Refining a minibinder against an insect fibroblast growth factor

The target is fibroblast growth factor 1 isoform X1 from Anabrus simplex, possibly just one domain of it: MSTRSCVTVFVLLLSRLCIDRFEFTSGEWPQPVREGNPHFNRRLQLVSETGYYLTILPNGHVKGADEDSDPYTILDVLAAGVGKVKLRGVETGLYLAMDDRGILYGSDDHQDGSTVFIERPFAQYNTYESKEHRGWFVAIRKNGTAKPGPHTKLSQKSTKFLPVRGD

The starting binder is a helical protein of 76 residues: DLQKLFAEAEKAIKAGRDLLKAKKKTMPKQRDVKFNLLEAIHNLEKAAPDNPRARAYIAQQKEIVRKISEEMRASQ

Structure prediction before any mutation:
């Protein structure tokens, strides 16, 4: 992939109109994504720029972890429409969700709209904006706790995640 | 610019090796050094996954990450 190919073109706030095609990804379809889908289900960990692995615990708590071998840090990234994803903890089967107060939690209801996030690149990182609560982002604080959506901004390290493929 | 990414990998490797030699370590410092290694790995994997020199840097960085993770576990 060429060093030049990716960068400057993407900042378009353009509509979907025809511009969206570009990355072109494929479908514009907002279709339910089958678990283990052919997107190769992008099994990975997400490490915040604050240095923590995003974790969905069995009791539904969401936090950061330091331990890269912690099974609760392993996620499937499932497509949920163009530029949209769901993030499912592999060990728990719970989907990352954000409630009306901006609190992150693990949900067992994959059809819940609170589980849909808009995934956008930001340099080498990704950000995850709640679809239902635009302007609120997934974030892990420097102390490892989840940051409530209302306190999140794209300028913060806490909202930027580096995707790391597991071995 | 692959040359820049190699330089960043070398810097991350040096920082990681220095940290492993250090007698006193703090979790915030370990976390920061580990993150910089992960970032350098990611950038090389994205830019030049089949380049033999990039693969060598990635392998070195992954081993350092593993050792830092072991030390972080032991210091809990």
């Amino acid at each position: 992939m060429s060093t030049r190919s990716c960068v400057t073109v993407f900042v378009l706030l353009l509509s979907r109109l025809c511009i969206d095609r570009f990355e072109f990804t494929s479908g514009e379809w907002p279709q339910p994504v089958r678990e283990g889908n052919p997107h190769f289900n992008r099994r990975l960990q997400l490490v915040s720029e604050t240095g923590y692995y995003l974790t969905i615990l069995p009791n539904g708590h969401v936090k950061g972890a330091d331990e890269d071998s912690d099974p609760y840090t392993i996620l499937d990234v499932l497509a949920a429409g163009v530029g949209k994803v769901k993030l499912r903890g592999v060990e728990t089967g719970l989907y990352l969700a954000m409630d009306d107060r901006g609190i992150l939690y693990g949900s067992d209801d994959h059809q819940d709209g609170s589980t849909v996030f808009i995934e956008r690149p930001f340099a080498q990182y990704n950000t995850y904006e709640s679809k239902e609560h635009r302007g609120w982002f997934v974030a892990i604080r420097k102390n490892g706790t989840a940051k409530p959506g209302p306190h999140t901004k794209l300028s913060q390290k806490s909202t930027k995640f580096l995707p790391v493929r597991g071995d | 610019d692959l040359q820049k990414l190699f330089a960043e990998a070398e810097k991350a490797i040096k920082a990681g090796r220095d940290l492993l030699k250090a007698k006193k370590k703090t979790m915030p410092k370990q976390r920061d050094v580990k993150f910089n290694l992960l970032e350098a790995i990611h950038n090389l994997e994205k830019a030049a996954p089949d380049n033999p020199r990039a693969r060598a840097y990635i392998a070195q960085q992954k081993e350092i990450v593993r050792k830092i993770s072991e030390e972080m576990r032991a210091s809990q």

The site on the target is built from strand residues V47, S48, G51, Y52, Y53, Y125, L162, P163 and V164, together with loop residues E49, T50, D66, E67, D68, S69, Q124, K142 and D167. It includes a hydrophobic patch around V47, Y125, L162 and V164, and an acidic stretch from D66 to D68.

The starting binder meets this site mainly with its second helix, where R31 and K34 reach the acidic stretch and nearby tyrosines, F35 lies on the hydrophobic patch, and E39 and H42 hydrogen-bond around Q124. From the third helix, the binder's own S69, M72 and R73 also touch the acidic stretch. Each mutant below is made from, and compared with, the best design so far, called the parent. All structures and all gains or losses in binding are computed predictions, and none has been checked by experiment.

1. S69→N. Predicted affinity falls sharply, and the starting design remains the parent. The binder's S69, in helix 3, donates a hydrogen bond to target D68. Asparagine can also donate hydrogen bonds, but it is larger and holds its polar group farther from the backbone. The mutant cannot be placed on the target with confidence, so its contacts are unknown; one possibility is that this spot suits only a small side chain.

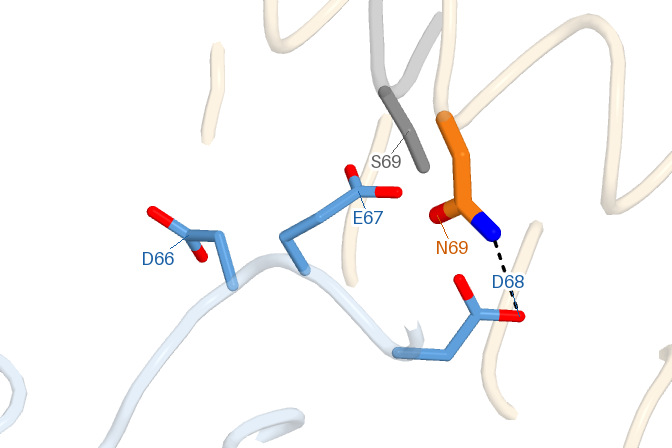
The S69→N swap beside target D66, E67 and D68, with the old side chain in gray, the new one in orange and target residues in blue. In every panel, a dashed line is a polar contact in that particular model; only those that persist from model to model count as bonds in the text.

2. F35→K. The predicted effect is strongly negative, so the swap is dropped. In helix 2, F35 rests against target V47, E49, Y125 and L162. Lysine gives up these contacts and touches only G51, while binder H42 picks up some packing with Q124. The likely cost is replacing a nonpolar group with a charged one over a largely hydrophobic surface. Although target E49 is close, the lysine forms no salt bridge with it.

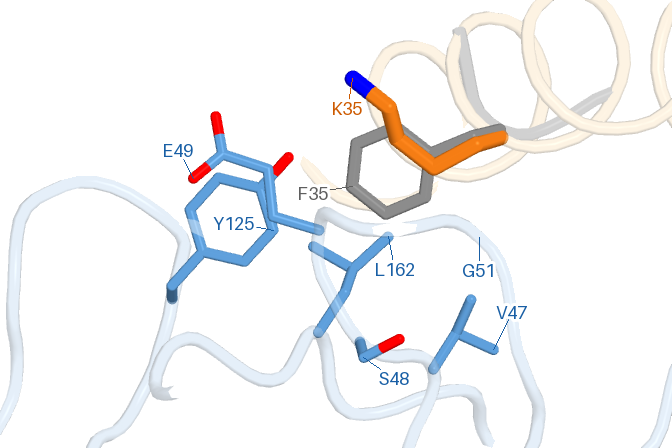
Position 35 in the F35→K swap, with target V47, S48, E49, G51, Y125 and L162.

3. R73→K. Predicted affinity is essentially unchanged, and the parent stays. R73, in helix 3, lies along target E67. Lysine keeps that contact and adds a salt bridge to the same residue, with no evident benefit. Both side chains are long and positive, which seems to make them interchangeable beside this acidic loop.

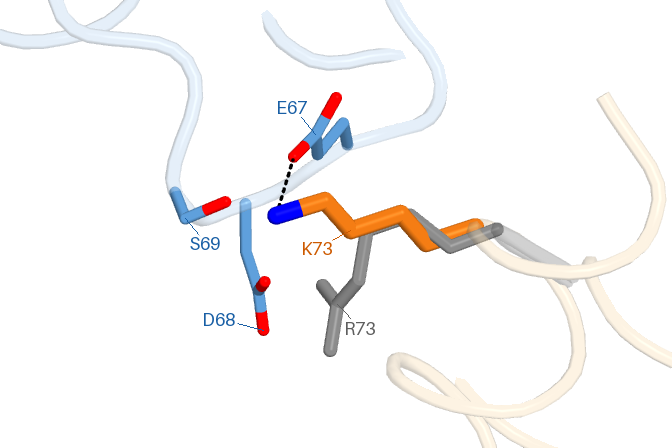
The R73→K swap near target E67, D68 and S69.

4. T26→S/F35→L. Predicted affinity rises, and this mutant becomes the parent. Position 26 is in a binder loop and makes no lasting contact with the target as either residue. At position 35, leucine stays hydrophobic but covers less than phenylalanine, keeping only the contact with target E49. Nearby, binder L38 gains packing on V164 and H42 on Q124. There are costs as well: binder K34 loses its salt bridge to D68, and E39 lets go of Q124 and ends up near the like-charged E49. The smaller leucine may allow helix 2 to settle differently, but the swaps come together, so neither can be credited alone.

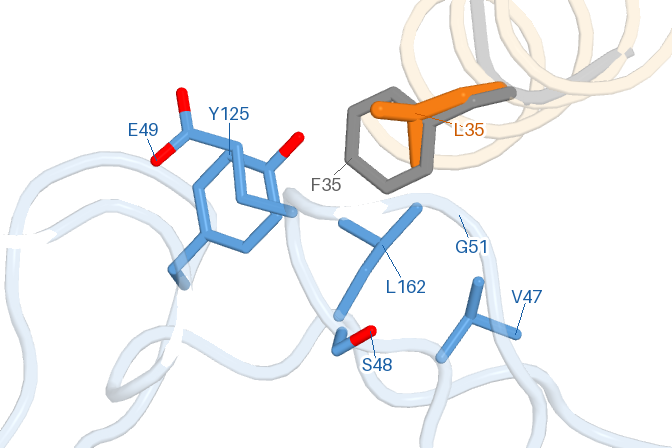
The F35→L swap among target V47, S48, E49, G51, Y125 and L162.

5. Q3→E/S75→A. The predicted effect is neutral, and neither swap is kept. Position 3 is in helix 1 and position 75 is at the end of helix 3. Neither engages the target consistently before or after, which probably explains why adding a charge at one and removing a hydroxyl at the other matters so little.

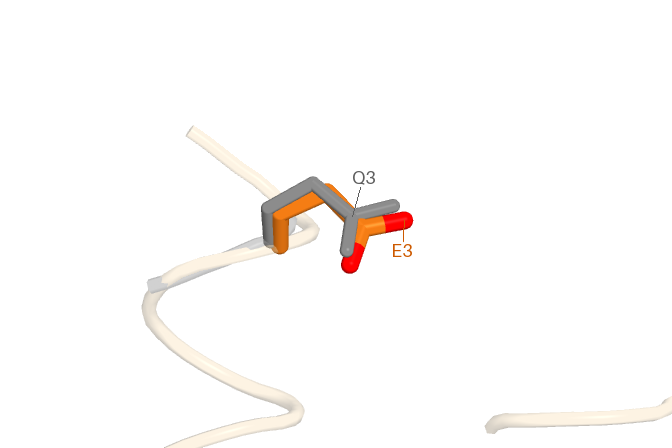
The Q3→E swap, with no target residue near enough to be drawn.

6. L38→E. Predicted affinity decreases greatly, and the parent keeps its leucine. L38, in helix 2, sits against target V47 and V164, a natural match of branched nonpolar side chains. The mutant has no reliable modelled position on the target, so the reason has to be inferred from the parent. A carboxylate here would have to shed water to lie against valines that offer it neither hydrogen bonds nor an opposite charge.

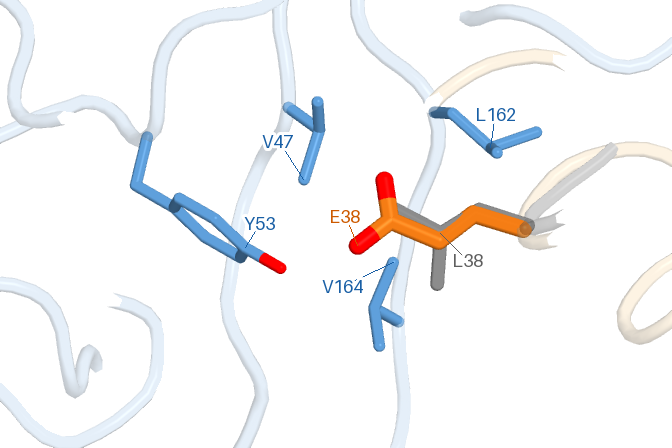
The L38→E mutant laid onto the parent's pose, with target V47, Y53, L162 and V164.

7. M27→R. This mutant is superior by the score and takes over as parent. M27, near the start of helix 2, only grazes target D66, whereas arginine forms a salt bridge with it. Binder R31 also gains packing on D66, though L38 slips off V47. The improvement plausibly comes from giving a long, underused side chain a positive charge within reach of the acidic stretch.

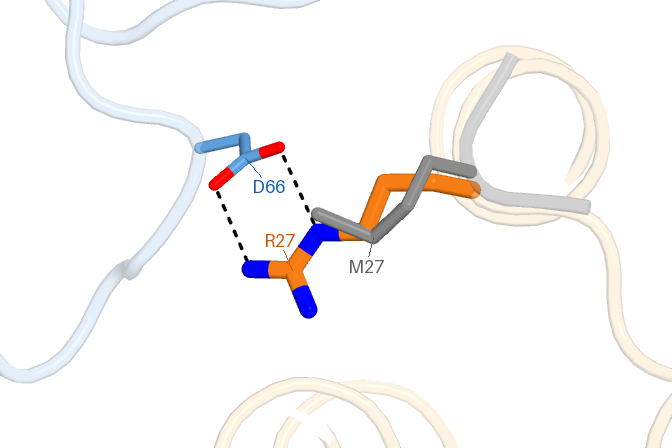
The M27→R swap next to target D66.

8. R27→E. Predicted affinity falls, so arginine stays. The salt bridge to target D66 is replaced by two negative charges close together, and binder R31 loses its packing on D66. Binder L38 regains V47 and H42 hydrogen-bonds to the backbone of P163, but these apparently do not compensate. Together with the previous mutant, this suggests that position 27 responds to charge, since arginine outperforms both a neutral and an acidic residue.

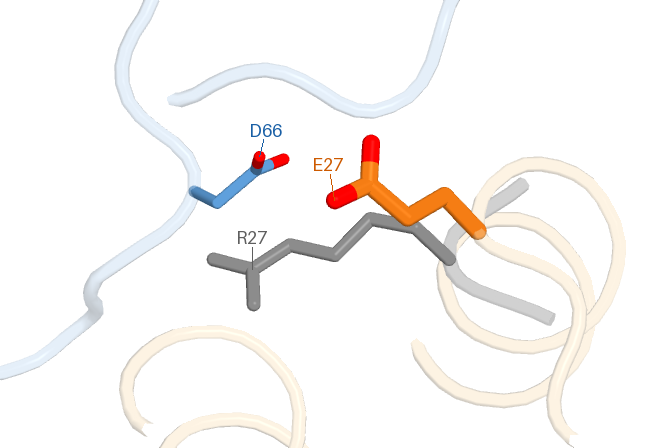
The R27→E swap next to target D66.

9. K34→R. Predicted affinity increases, and the swap is carried into a new parent. At this stage K34, in helix 2, hydrogen-bonds to the backbone of target D66 and again has its salt bridge to D68. Arginine keeps both and also packs against Y53, while binder L38 returns to V47. The flat guanidinium group can lie against an aromatic ring while still donating hydrogen bonds, which probably suits a spot where a tyrosine adjoins the acidic loop.

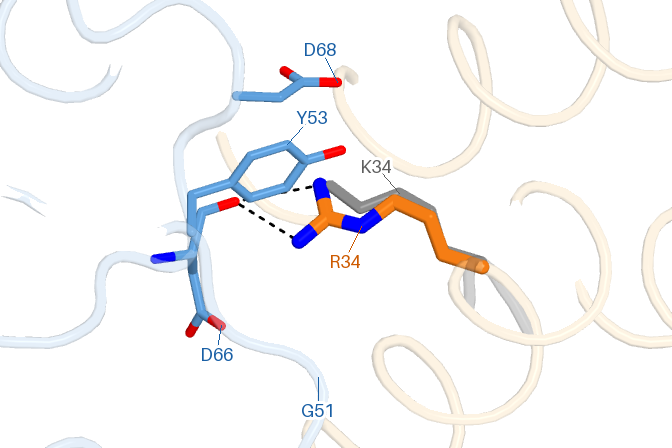
The K34→R swap with target G51, Y53, D66 and D68.

10. S69→K. The predicted effect is negative and large, and the swap is discarded. Where the binder's serine hydrogen-bonds to target D68, lysine packs against it and forms a salt bridge, and binder Q76 gains a hydrogen bond to E67. However, binder R34 and R73 both lose the salt bridges they make to D68 in the parent. The lysine appears to displace existing partners of this aspartate. With asparagine also faring badly, the simplest reading is that position 69 needs to stay small.

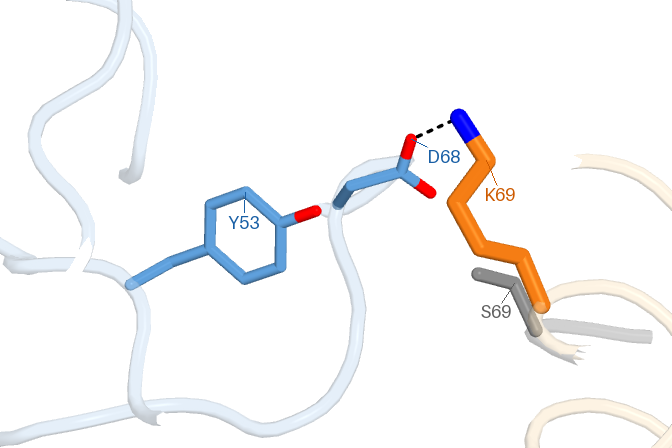
The S69→K swap beside target Y53 and D68.

11. R31→H/L35→F. The mutant is far inferior by the score, leaving the parent as it is. R31, in helix 2, packs on target G51, Y52 and D66, hydrogen-bonds to Y52 and forms a salt bridge with D66. The shorter, mostly neutral histidine still touches G51 and Y52 and hydrogen-bonds to D66, but loses the salt bridge and the hydrogen bond to Y52. Phenylalanine at 35 spreads across V47, S48, E49, Y125 and L162, and binder E39 recovers Q124. Meanwhile, binder L38 leaves V164, and R34 and R73 lose their salt bridges to D68. Weaker pairing with the acidic stretch is a plausible cause, though the blame cannot be divided between the swaps. Broader contact at position 35 does not guarantee a better design.

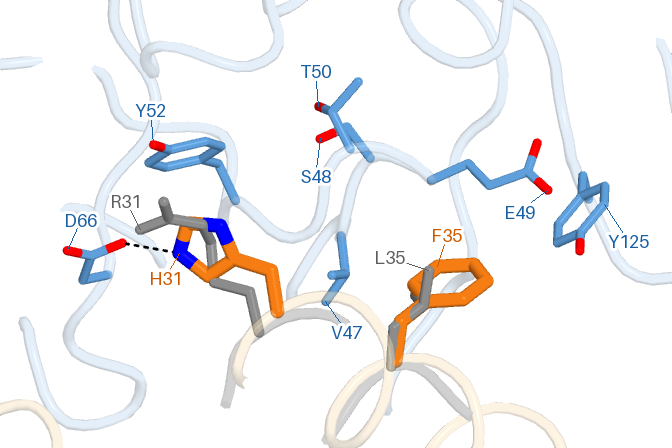
The R31→H/L35→F swaps with target V47, S48, E49, T50, Y52, D66 and Y125.

12. E39→Q. Predicted affinity holds level, and the parent is retained. E39, in helix 2, packs against and hydrogen-bonds to target Y125, but lies near the negative E49. Glutamine preserves the Y125 contacts and removes the like-charge pairing. Since nothing is gained, that repulsion is probably mild.

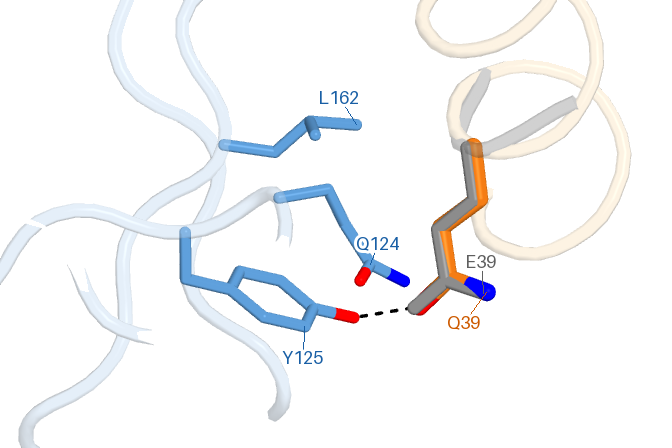
The E39→Q swap near target Q124, Y125 and L162.

13. E39→D/H42→N. The predicted effect is negligible, and the pair is not adopted. The shorter aspartate leaves target Y125 and E49, hydrogen-bonding to Q124 and packing on Q124 and L162. Farther along helix 2, asparagine trades the packing of H42 on Q124, L162 and P163 for a hydrogen bond to the P163 backbone. Binder L35 gains V47 and L162 as L38 loses V47. These exchanges may roughly cancel.

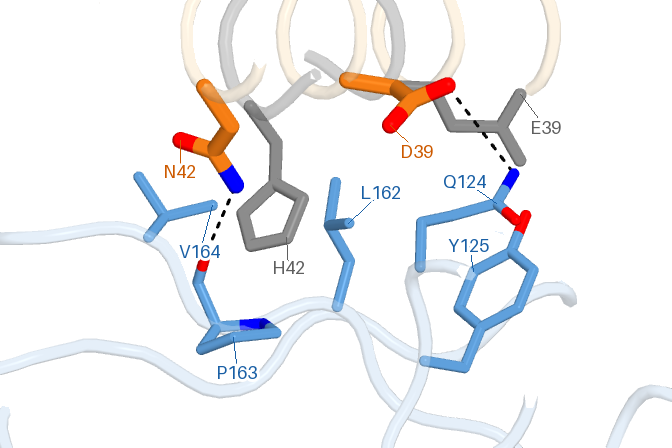
The E39→D/H42→N swaps with target Q124, Y125, L162, P163 and V164.

14. E39→F. By the score, this mutant is on a par with the parent, which stays. Phenylalanine cannot keep the hydrogen bond to target Y125, but packs against Q124, Y125 and L162, and binder N43 gains a hydrogen bond to Q124. The added nonpolar contact seems to be worth no more than what it replaces.

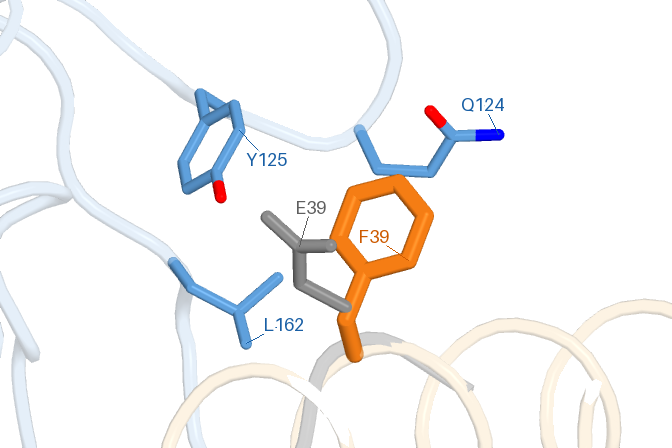
The E39→F swap near target Q124, Y125 and L162.

15. E39→K. Predicted affinity neither rises nor falls appreciably, so the swap is set aside. Lysine lies along target Q124, Y125 and L162, losing the hydrogen bond to Y125 and making no salt bridge with E49. Charge reversal matters at position 27, where a salt bridge is at stake, but apparently not here.

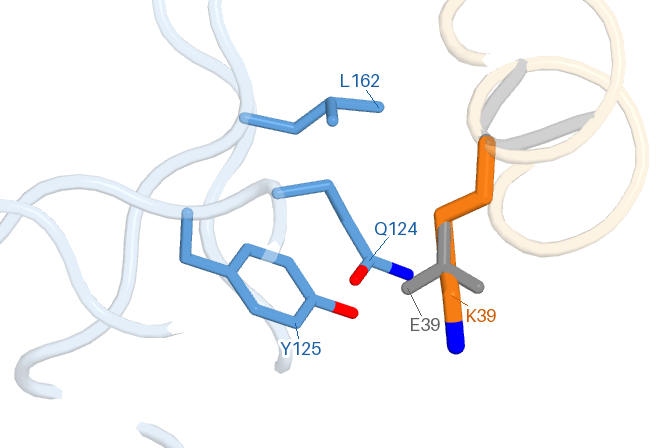
The E39→K swap with the parent laid onto the mutant's pose, near target Q124, Y125 and L162.

16. N43→Q. There is no clear change in predicted affinity, and asparagine remains. N43, in helix 2, only brushes target Q124. The longer glutamine packs against it, as does binder E39 in this mutant. Extra contact with this polar loop residue seems to contribute little.

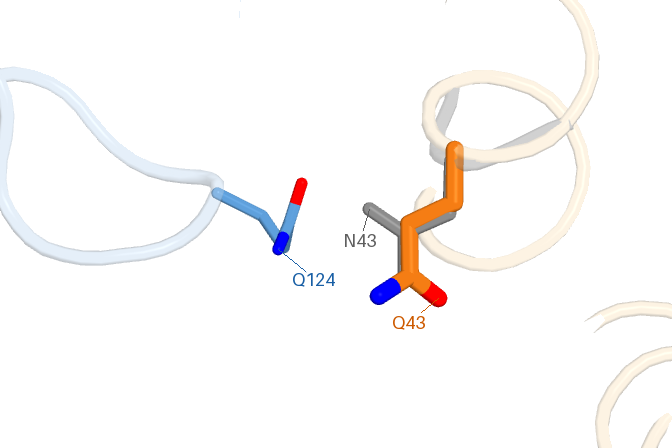
The N43→Q swap next to target Q124.

17. E39→L. The predicted effect is neutral, and the parent is unchanged. Leucine gives up the hydrogen bond to target Y125 and the like-charge pairing with E49, and packs on Q124, Y125 and L162 as phenylalanine and lysine do. Acidic, amide, basic, aromatic and aliphatic side chains all perform similarly at position 39, suggesting that it touches the target without discriminating much.

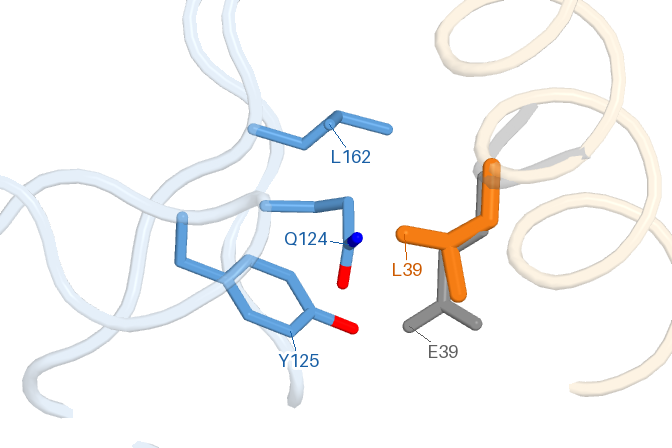
The E39→L swap near target Q124, Y125 and L162.

The best design overall is mutant 9, which carries T26→S/M27→R/K34→R/F35→L. Its predicted affinity is far higher than that of the starting binder, and its interface is modelled with confidence.

Its sequence is: DLQKLFAEAEKAIKAGRDLLKAKKKSRPKQRDVRLNLLEAIHNLEKAAPDNPRARAYIAQQKEIVRKISEEMRASQ

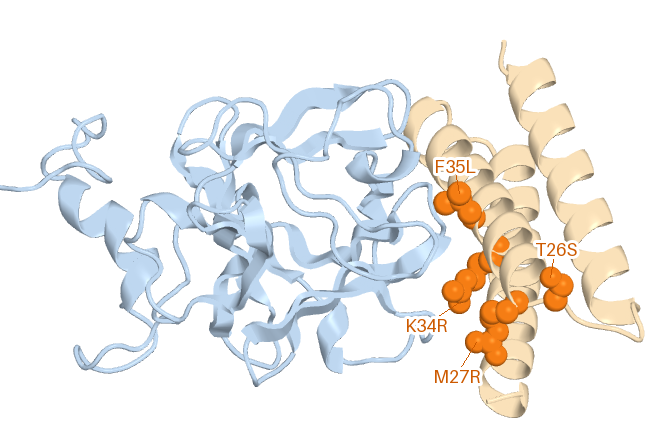
The whole final complex, with the target in pale blue, the binder in pale orange and side chains that differ from the start as orange spheres.

For this target, the predictions favor a helix that presents arginines to the acidic stretch and nonpolar side chains to the patch beside it. Binder R27 and R31 pair with target D66, and R34 pairs with D68, while R31 and R34 also lie against Y52 and Y53 respectively. The case for arginine is direct at 27 and 34, and less certain at 31, which changes only alongside another swap. Binder L38 covers V47 and V164, and position 35 appears to need a hydrophobic residue, with leucine in the best design. Helix 3 supports these contacts with a small serine at 69 bonded to D68, M72 against D66, and a positive residue at 73, where lysine does as well as arginine in the starting design.

The predictions argue against a charge on the hydrophobic patch, such as lysine at 35 or glutamate at 38, against an acid at 27, and against enlarging position 69, even to make a salt bridge. Position 39 accepts varied chemistry, and the swaps tried at 3, 42, 43 and 75 make little difference. Added contacts around target Q124 and Y125 bring no predicted gain on their own, so the priority is to preserve the salt bridges to D66 and D68 and the nonpolar packing next to them.